Nanobody mutations against a CopG domain protein

The target is Ribbon-helix-helix protein CopG domain-containing protein.

Target sequence: MAGSVLPIRLDPVLKKRLTAKAKAEGRSVSEQVRYYALLAMIAEENPELPLSMIQDILEGDEQAKQGLLEPYPWGVL

Starting nanobody, numbered sequentially along the chain: QVQLVETGGGLVQPGGSLRLSCTASGFISEYLLLTWYRQAPGKQRELVAVILSGGGGTNYTDSVRGRFTISRDNTKNMVYLQMNSLKPEDTAVYYCNVSKSGSWGQGTQVTVSS

Predicted structure:
């Protein structure tokens, strides 16, 4: 299933903190917001799971997807 | 409230394999994380494996890492647990789960005879 765009309006302080965190983690701001949203929702839905386990799953998935995105697909627009 | 049905359990010798399946009354793609738990007699239910419904991220409890593989097929609405190199300590009722609501199926019994 392809992703979609959901524009959101963020409080300026929250946006600044997300931008700083994204830079520290090597993510775009959009990737950081998605990471936090997934982490929070999964943790809320699975309160018995250690937060570190959820973080590992999400970070591993990002690394796999980054591998697909990192090589620029020559000849593909 | 989602209904969960686990199948594929049985009696197997140590070193054997089983593949568990789980179906849900709703679409598993509507949940973020799909899980397998197990409960041995007299013990609390414990996490076995987890998988993202939209992606490839997985994780496992240490006792099954390298022996069990969780997978899913969103188009068939199925979650799977491939269990290899089974040991007597894997004997338990296995449950899948898709919701924080604590909705559980009847589970499927896995018995590894020693």
């Amino acid at each position: 299933m392809a992703g979609s765009v959901l524009p959101i309006r963020l409080d300026p302080v929250l946006k600044k903190r997300l931008t700083a965190k994204a830079k520290a983690e090597g993510r775009s701001v959009s990737e950081q917001v998605r990471y936090y949203a997934l982490l929070a929702m999964i943790a809320e839905e699975n309160p018995e799971l250690p937060l570190s386990m959820i973080q590992d799953i999400l970070e591993g998935d990002e690394q796999a997807k980054q591998g697909l995105l990192e090589p620029y697909p020559w000849g593909v627009l | 409230q989602v209904q969960l049905v686990e199948t594929g359990g049985g009696l197997v010798q140590p070193g054997g394999s089983l593949r568990l399946s789980c179906t849900a009354s709703g679409f598993i793609s509507e949940y973020l994380l799909l899980t397998w738990y197990r409960q041995a007699p007299g013990k609390q239910r414990e996490l076995v494996a987890v998988i993202l419904s939209g992606g490839g991220g997985t994780n496992y409890t240490d006792s099954v890492r390298g022996r069990f593989t969780i997978s899913r097929d969103n188009t068939k609405n199925m979650v799977y647990l491939q269990m290899n190199s089974l040991k007597p300590e894997d004997t338990a009722v296995y449950y899948c789960n898709v919701s924080k609501s604590g909705s559980w199926g009847q589970g499927t019994q896995v018995t590894v005879s020693s």

Every structure and binding outcome here comes from a prediction, not a measurement.

The first variant changes the binder's Leu32 to Met in CDR1 and Asn59 to Met in CDR2, and it underperforms the starting design in silico. Leu32 originally rests on the target's Met41 and Ile42, and Asn59 on its Ile57. The variant cannot be placed reliably on the target, so there are no new contacts to explain the loss. The starting sequence remains the working design.

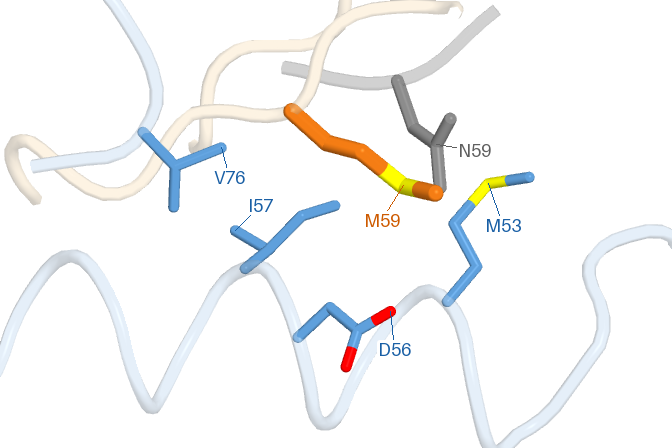
Asn59 to Met near target Met53, Asp56 and Ile57, with the old side chain gray, the new one orange and target residues blue. Each close-up shows one of several predicted models, with close polar atoms joined by dashes; only those that persist from model to model count as bonds in the text.

Leu33 to Gly with Thr35 to Arg, both in CDR1, leaves predicted binding about the same. Leu33 only grazes the target's Ile42, Asn46, Leu49 and Ile57, and Thr35 has no consistent partner. In a different pose, the Gly33 backbone hydrogen-bonds to target Asn46, while Arg35 forms a salt bridge with target Glu48 and lies against Leu49. This more polar arrangement brings no net gain and is not kept.

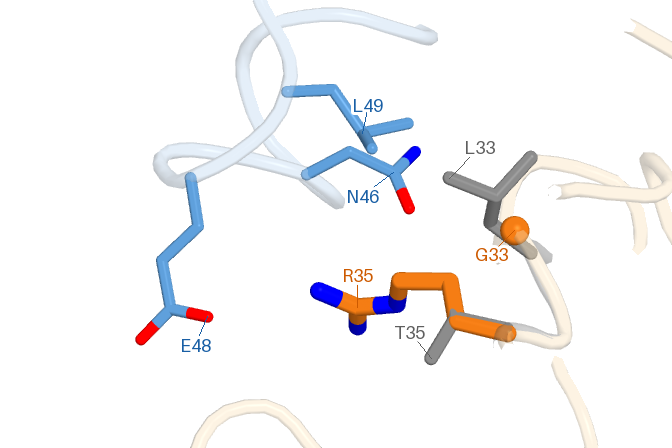
Leu33 to Gly and Thr35 to Arg by target Asn46, Glu48 and Leu49, with the old binder superposed on the new pose.

In CDR2, Leu52 to Ala with Gly55 to Leu is disfavored by the calculation and dropped. Leu52 sits against Ile57, Leu58 and Asp61 on a target helix, and Gly55 just reaches that aspartate. Alanine may give up useful packing, or leucine may crowd the loop, but no dependable complex emerges to show which.

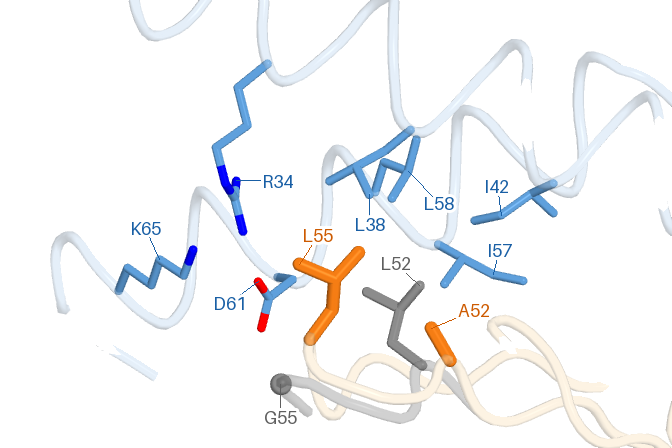
Leu52 to Ala and Gly55 to Leu, with target residues including Ile57, Leu58 and Asp61.

With Gly54 to Thr and Gly56 to Arg, also in CDR2, predicted affinity rises. Previously Gly54 skims the target's Asp61 and Gly56 bonds to it through the backbone. Now Thr54 packs against the aspartate and hydrogen-bonds to it, while Arg56 forms a salt bridge with it and extends along target Ala64 and Lys65. The pose shifts, and binder Asn59 gains a hydrogen bond to the backbone of target Met53. A hydroxyl and a positive charge both suit a carboxylate, so either mutation could contribute. This becomes the working design.

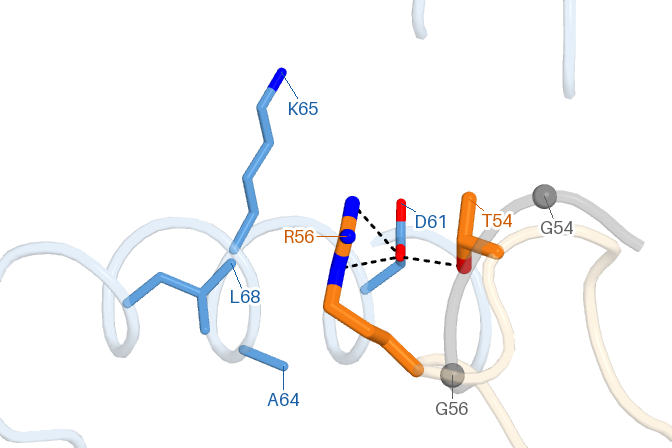
Gly54 to Thr and Gly56 to Arg beside target Asp61, Ala64, Lys65 and Leu68.

Leu33 to His with Thr54 to Asn is predicted to be severely damaging, and neither is retained. Histidine brings a polar ring to the mostly hydrophobic target patch around Ile42, Leu49 and Ile57, while asparagine alters a side chain that bonds to target Asp61. Either could be costly, but the model gives no trustworthy placement to examine.

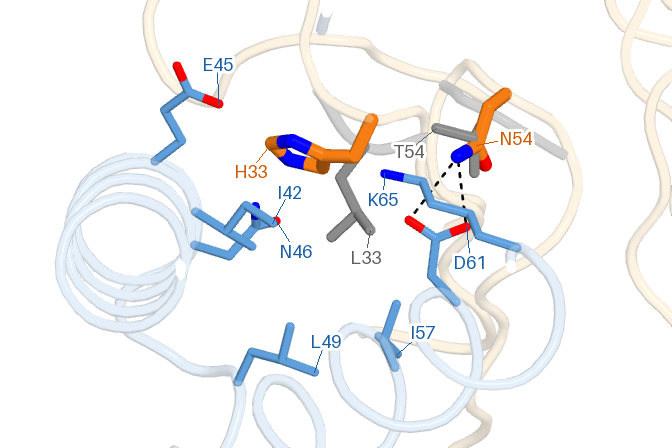
Leu33 to His and Thr54 to Asn, with target residues including Ile42, Asn46 and Asp61.

Changing the binder's Gly57 to Leu makes predicted binding much weaker, so glycine stays. This CDR2 residue lightly touches the target's Ile57 and Asp61. The variant has no well-defined binding mode, and my guess is that the loop lacks room for leucine or needs a backbone shape that glycine adopts more easily.

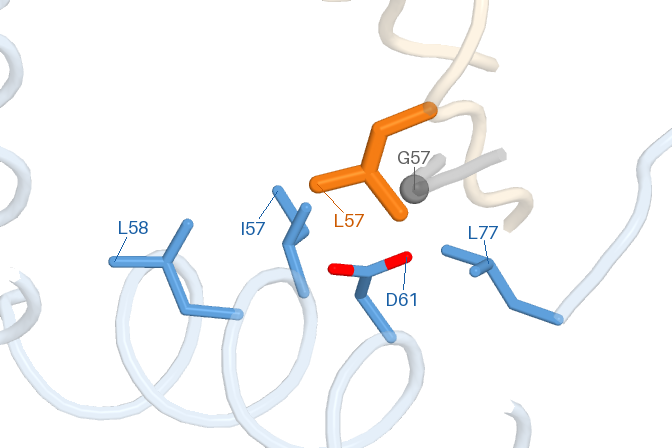
Binder Gly57 to Leu near target Ile57, Leu58 and Asp61.

Asn59 to Tyr is predicted to be tolerated, with no gain, and is not adopted. Both side chains lie against the target's Met53 and Ile57, but tyrosine loses the hydrogen bond to the Met53 backbone. The ring's broader surface may compensate for that bond.

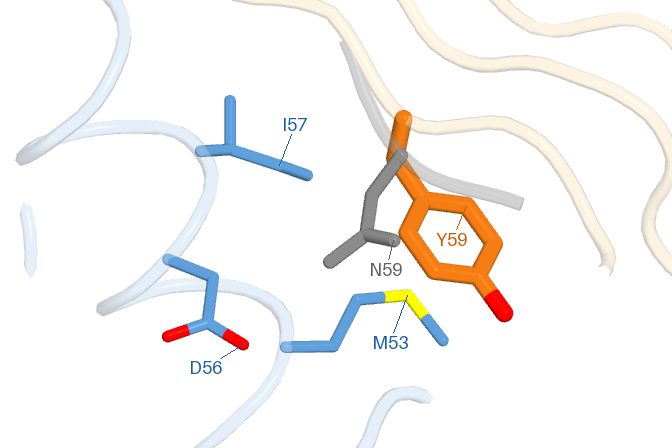
Asn59 to Tyr beside target Met53, Asp56 and Ile57.

Predicted affinity falls with Thr35 to Trp, and the working design is unchanged. In the current pose, threonine just brushes the target's Asn46. An indole may be too bulky there, although the variant's placement is too uncertain to show a clash. The long but flexible arginine was accommodated earlier, albeit alongside Gly33 and in another pose.

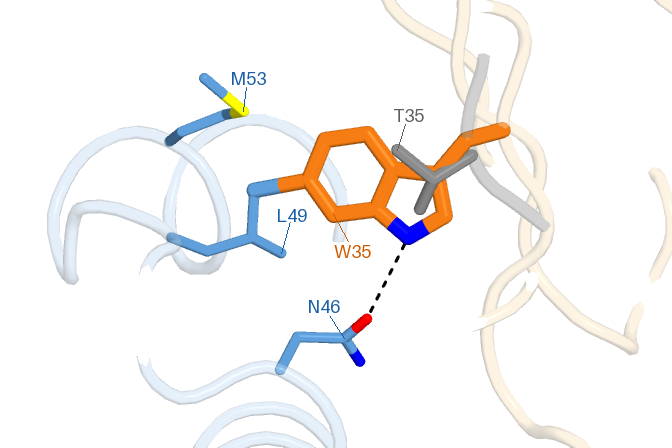
Thr35 to Trp near target Asn46, Leu49 and Met53.

Leu33 to Phe, on its own, underperforms by a wide margin in silico and is discarded. Leucine's glancing contacts with the target's Ile42, Asn46, Leu49 and Ile57 might suggest a gap to fill, yet the larger residue yields no convincing complex. Since phenylalanine is also hydrophobic, its size or rigid shape is the likelier problem.

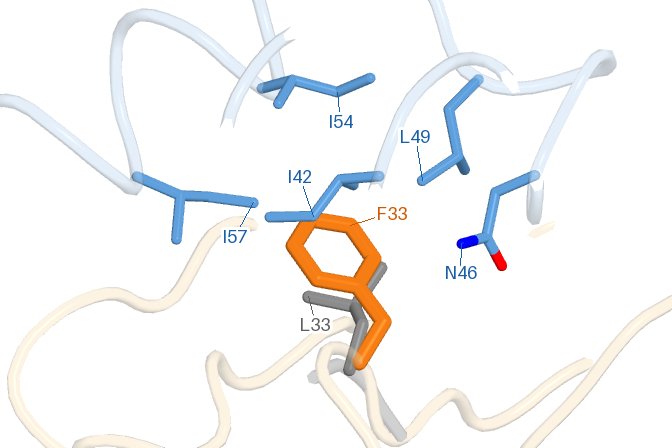
Leu33 to Phe near target Ile42, Asn46, Leu49 and Ile57, with the variant superposed on the earlier pose.

Combining Leu33 to Tyr with Arg56 to Tyr gives weaker predicted binding, and the pair is set aside. Tyr33 engages more than leucine does, packing against target Ile42 and Asn46 and hydrogen-bonding to Glu45 and Asn46. Tyr56 lies on target Ala64 and Leu68 but gives up the salt bridge to Asp61. Losing hold of that aspartate, or accommodating a ring at position 33, may outweigh the new bonds.

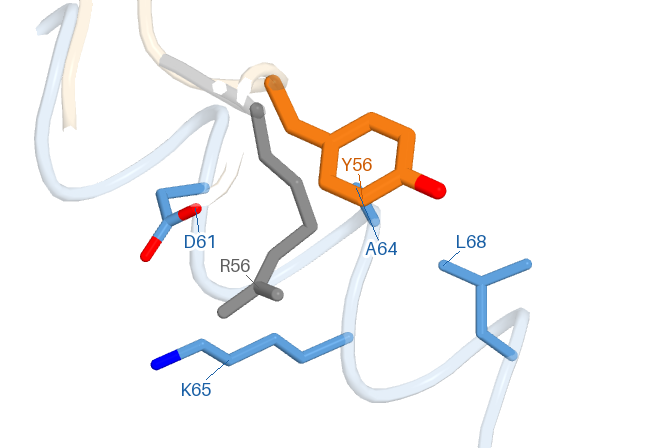
Arg56 to Tyr beside target Asp61, Ala64, Lys65 and Leu68.

Leu33 to Val is predicted to be advantageous and enters the working design. Valine settles against the target's Ile42, which leucine only grazed. Elsewhere, binder Asn59 gains a hydrogen bond to target Asp56, while binder Thr54 loses its bond to target Asp61. The shorter, branched side chain probably lets the surfaces seat better, which would also fit the poor showing of the variants with rings here.

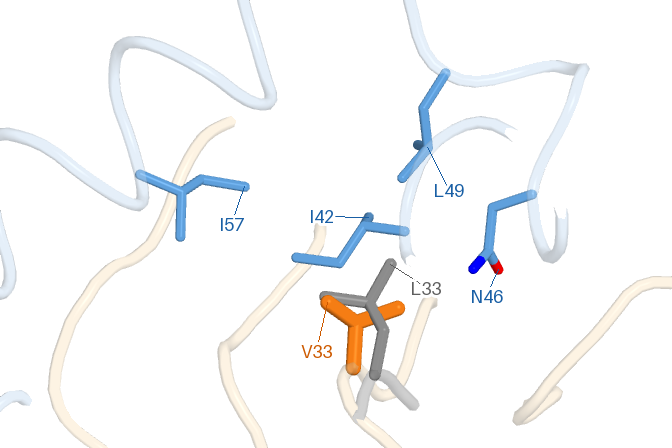
Leu33 to Val among target Ile42, Asn46, Leu49 and Ile57.

Leu32 to Trp with Gly55 to Ala is strongly disfavored by the calculation and is not kept. Position 55 has no stable contact before or after. Trp32 trades leucine's hydrophobic partners, target Met41 and Ile42, for packing and a hydrogen bond with Glu45. The pose shifts, bringing binder Tyr31 onto target Leu38, Met41 and Asn46, while the binder's Val33, Tyr37 and Val50 lose their respective contacts with target Ile42, Glu48 and Leu49. This disruption of the existing packing plausibly accounts for the drop.

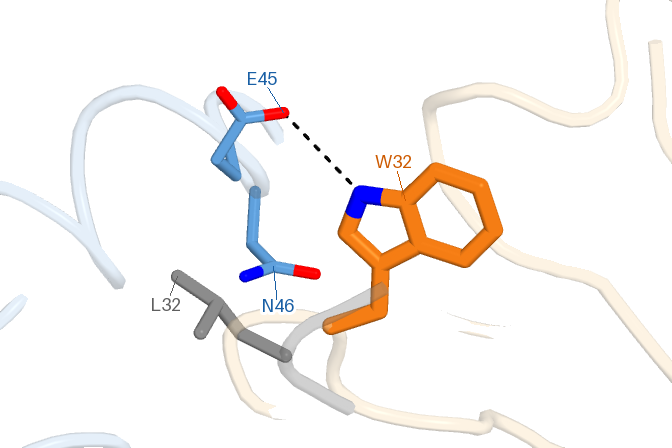
Leu32 to Trp near target Glu45 and Asn46, with the old binder superposed on the new pose.

Glu30 to Asp in CDR1 with Gly102 to Asn in CDR3 is about neutral in silico, and the working design stands. Neither position holds a lasting contact in either form. Elsewhere, binder Tyr31 picks up target Arg34 and Leu38, and binder Thr54 regains its bond to target Asp61. These gains may be offset as binder Leu32 leaves target Met41 and Ile42, and binder Lys100 loses its backbone bond with target Glu45.

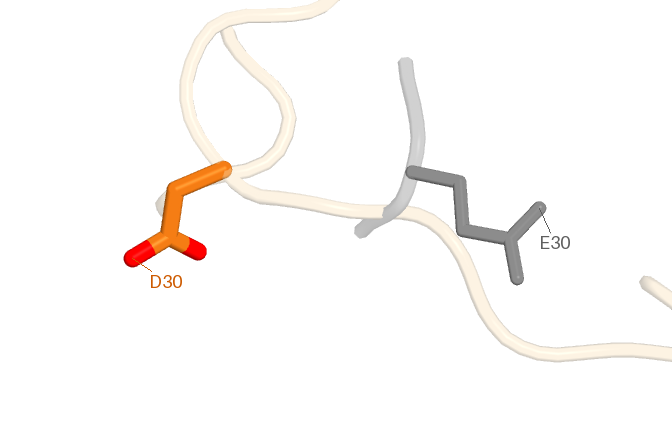
Glu30 to Asp, with the old binder superposed on the new pose and no target residue close enough to draw.

Arg56 to Ser with Gly102 to Asn outperforms the working design in silico, and both are carried forward. Arginine pairs with the target's Asp61 but also puts its positive charge close to target Lys65. Ser56 instead bonds to Asp61 through its backbone, and binder Leu52 loses its packing with target Leu58. Asn102 still has no regular partner. Relief of charge repulsion is a reasonable explanation, though neither mutation is tested alone.

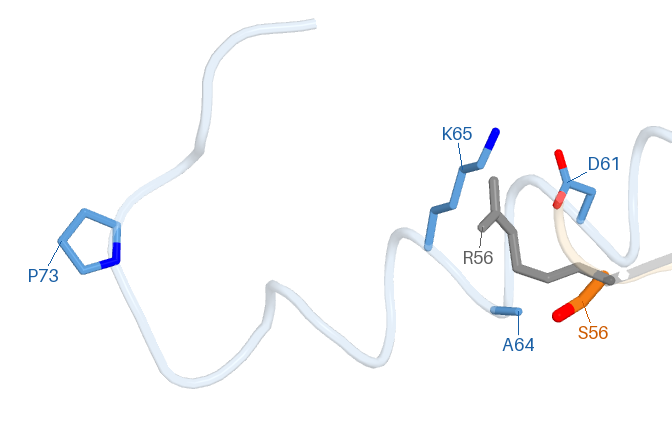
Arg56 to Ser near target Asp61, Ala64 and Lys65.

With the binder's Gly57 to Pro and, in CDR3, Ser99 to Gly, predicted affinity falls, so neither stays. Position 99 remains in marginal contact with target Glu45 and Asn46. Proline adds packing against target Ile57, Gly60 and Asp61, and framework Arg45 gains a salt bridge with target Glu48. However, the hydrogen bonds from Ser56 to target Asp61 and from Asn59 to the target's Met53 backbone disappear, perhaps because proline constrains CDR2.

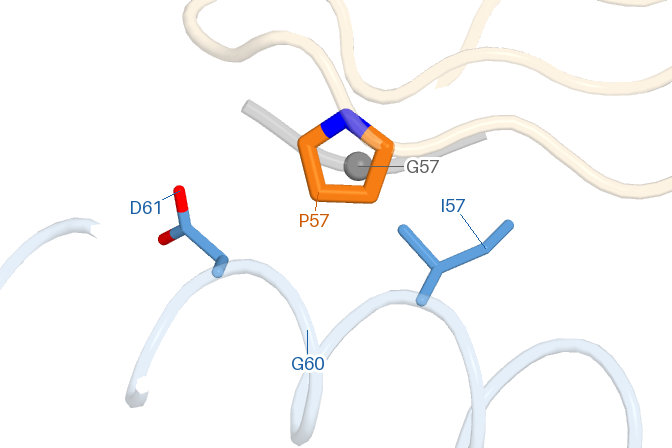
Binder Gly57 to Pro beside target Ile57, Gly60 and Asp61.

Glu30 to Asp, now with Ser101 to Gly in CDR3, makes little difference to predicted binding and is not taken up. Neither position engages the target consistently before or after, so shortening these side chains would be expected to matter little.

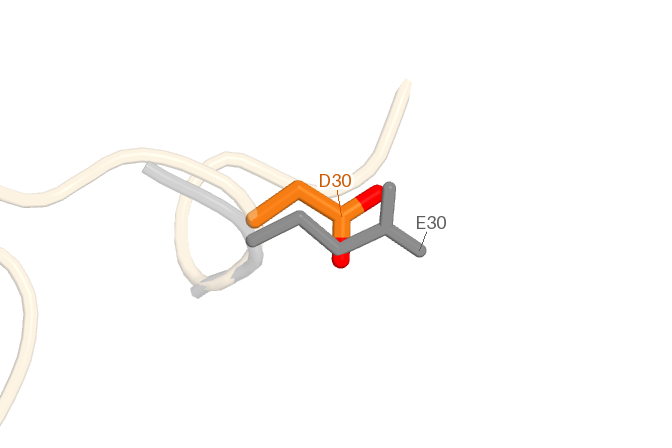
Glu30 to Asp, with no target residue near enough to show.

Leu52 to Ser is predicted to be tolerated without improvement, and leucine is retained. Packing against the target's Ile57 and Asp61 gives way to a hydrogen bond with Asp61. The binder's Thr54 and Gly57 backbone also bond to that aspartate, while Ser56 exchanges its bond for packing and Asn59 loses its bond to target Met53. Polar contacts around the carboxylate apparently make up for what is lost.

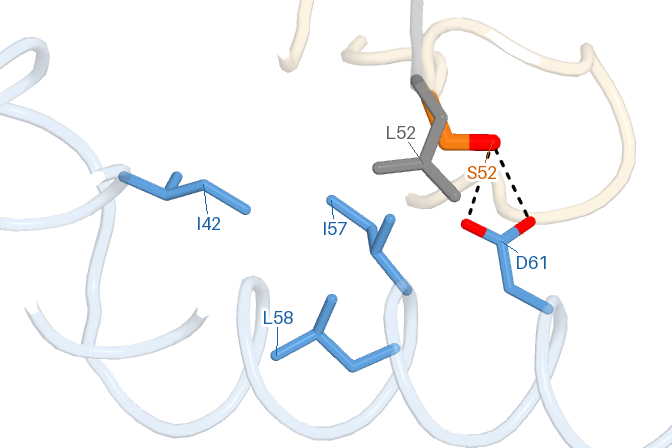
Leu52 to Ser near target Ile42, Ile57, Leu58 and Asp61.

For Ile28 to Leu in CDR1 with Ser101 to Gly, predicted affinity holds about level, and the working design stays as it is. Old and new residues alike lack a persistent target contact, which fits the neutral result.

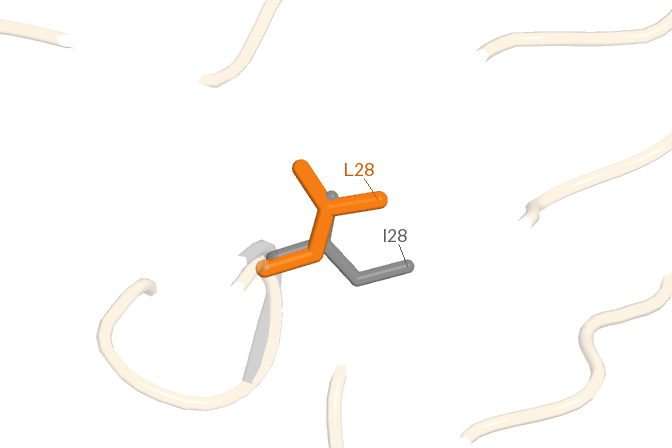
Ile28 to Leu, with no target residue within drawing distance.

Leu32 to Trp with Ser56 to Leu is predicted to be damaging and is not adopted. This time Trp32 keeps leucine's contacts with target Met41 and Ile42 and adds Leu38. Leu56 preserves the backbone bond to target Asp61 and adds packing against Ala64. The contacts do not explain the decline.

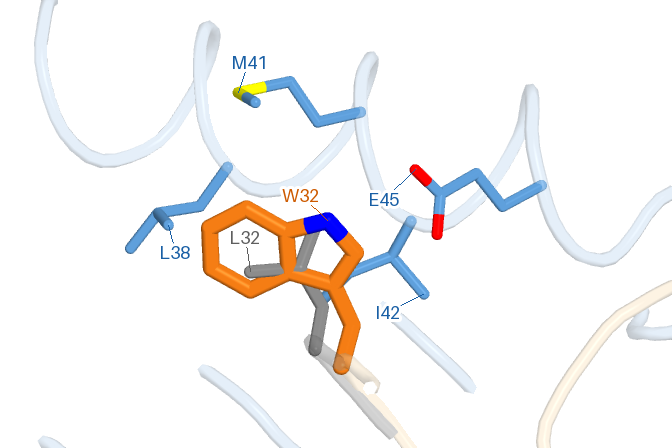
Leu32 to Trp beside target Leu38, Met41, Ile42 and Glu45.

The best design overall carries Leu33 to Val, Gly54 to Thr, Gly56 to Ser and Gly102 to Asn. Its predicted binding is much stronger than that of the starting nanobody, and its interface is modelled with moderate confidence.

Final sequence: QVQLVETGGGLVQPGGSLRLSCTASGFISEYLVLTWYRQAPGKQRELVAVILSTGSGTNYTDSVRGRFTISRDNTKNMVYLQMNSLKPEDTAVYYCNVSKSNSWGQGTQVTVSS

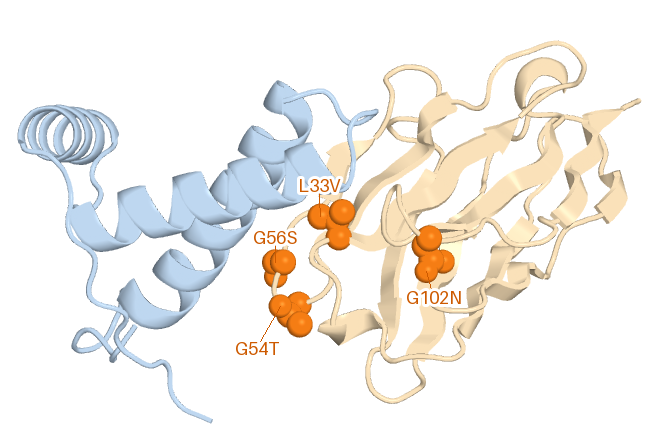
The final complex, with the target pale blue, the binder pale orange and the side chains that differ from the start as orange spheres.

The predictions favor a binder that covers this target's hydrophobic surface with modestly sized aliphatic side chains. In CDR1, that means Leu32 on target Met41 and Ile42, and a compact Val33 on Ile42. Framework Leu47 covers target Leu49 and Met53, and CDR2 Val50 meets target Leu49 and Ile57. Framework Tyr37 rests on target Glu48, while CDR3 Lys100 lies against target Glu45 and Pro47 and bonds backbone to backbone with Glu45. Positions 37, 47, 50 and 100 are never mutated, so their preferences are untested.

In CDR2, the calculation favors hydrogen bonding to the target's Asp61, with a small, uncharged residue at binder position 56 apparently suiting the nearby target Lys65. Binder position 52 accepts either leucine packing or serine hydrogen bonding. At position 59, asparagine bonds to target Met53 and Asp56, although tyrosine does about as well in an earlier background.

The clearest things to avoid are phenylalanine at binder position 33, tryptophan at 35 and leucine in place of Gly57, each disfavored on its own. Other rings at 33, methionine or tryptophan at 32 and proline at 57 are also suspect, though they appear only in paired mutations. Across these variants, a compact fit tends to serve predicted binding better than added bulk, even when the bulk makes new contacts.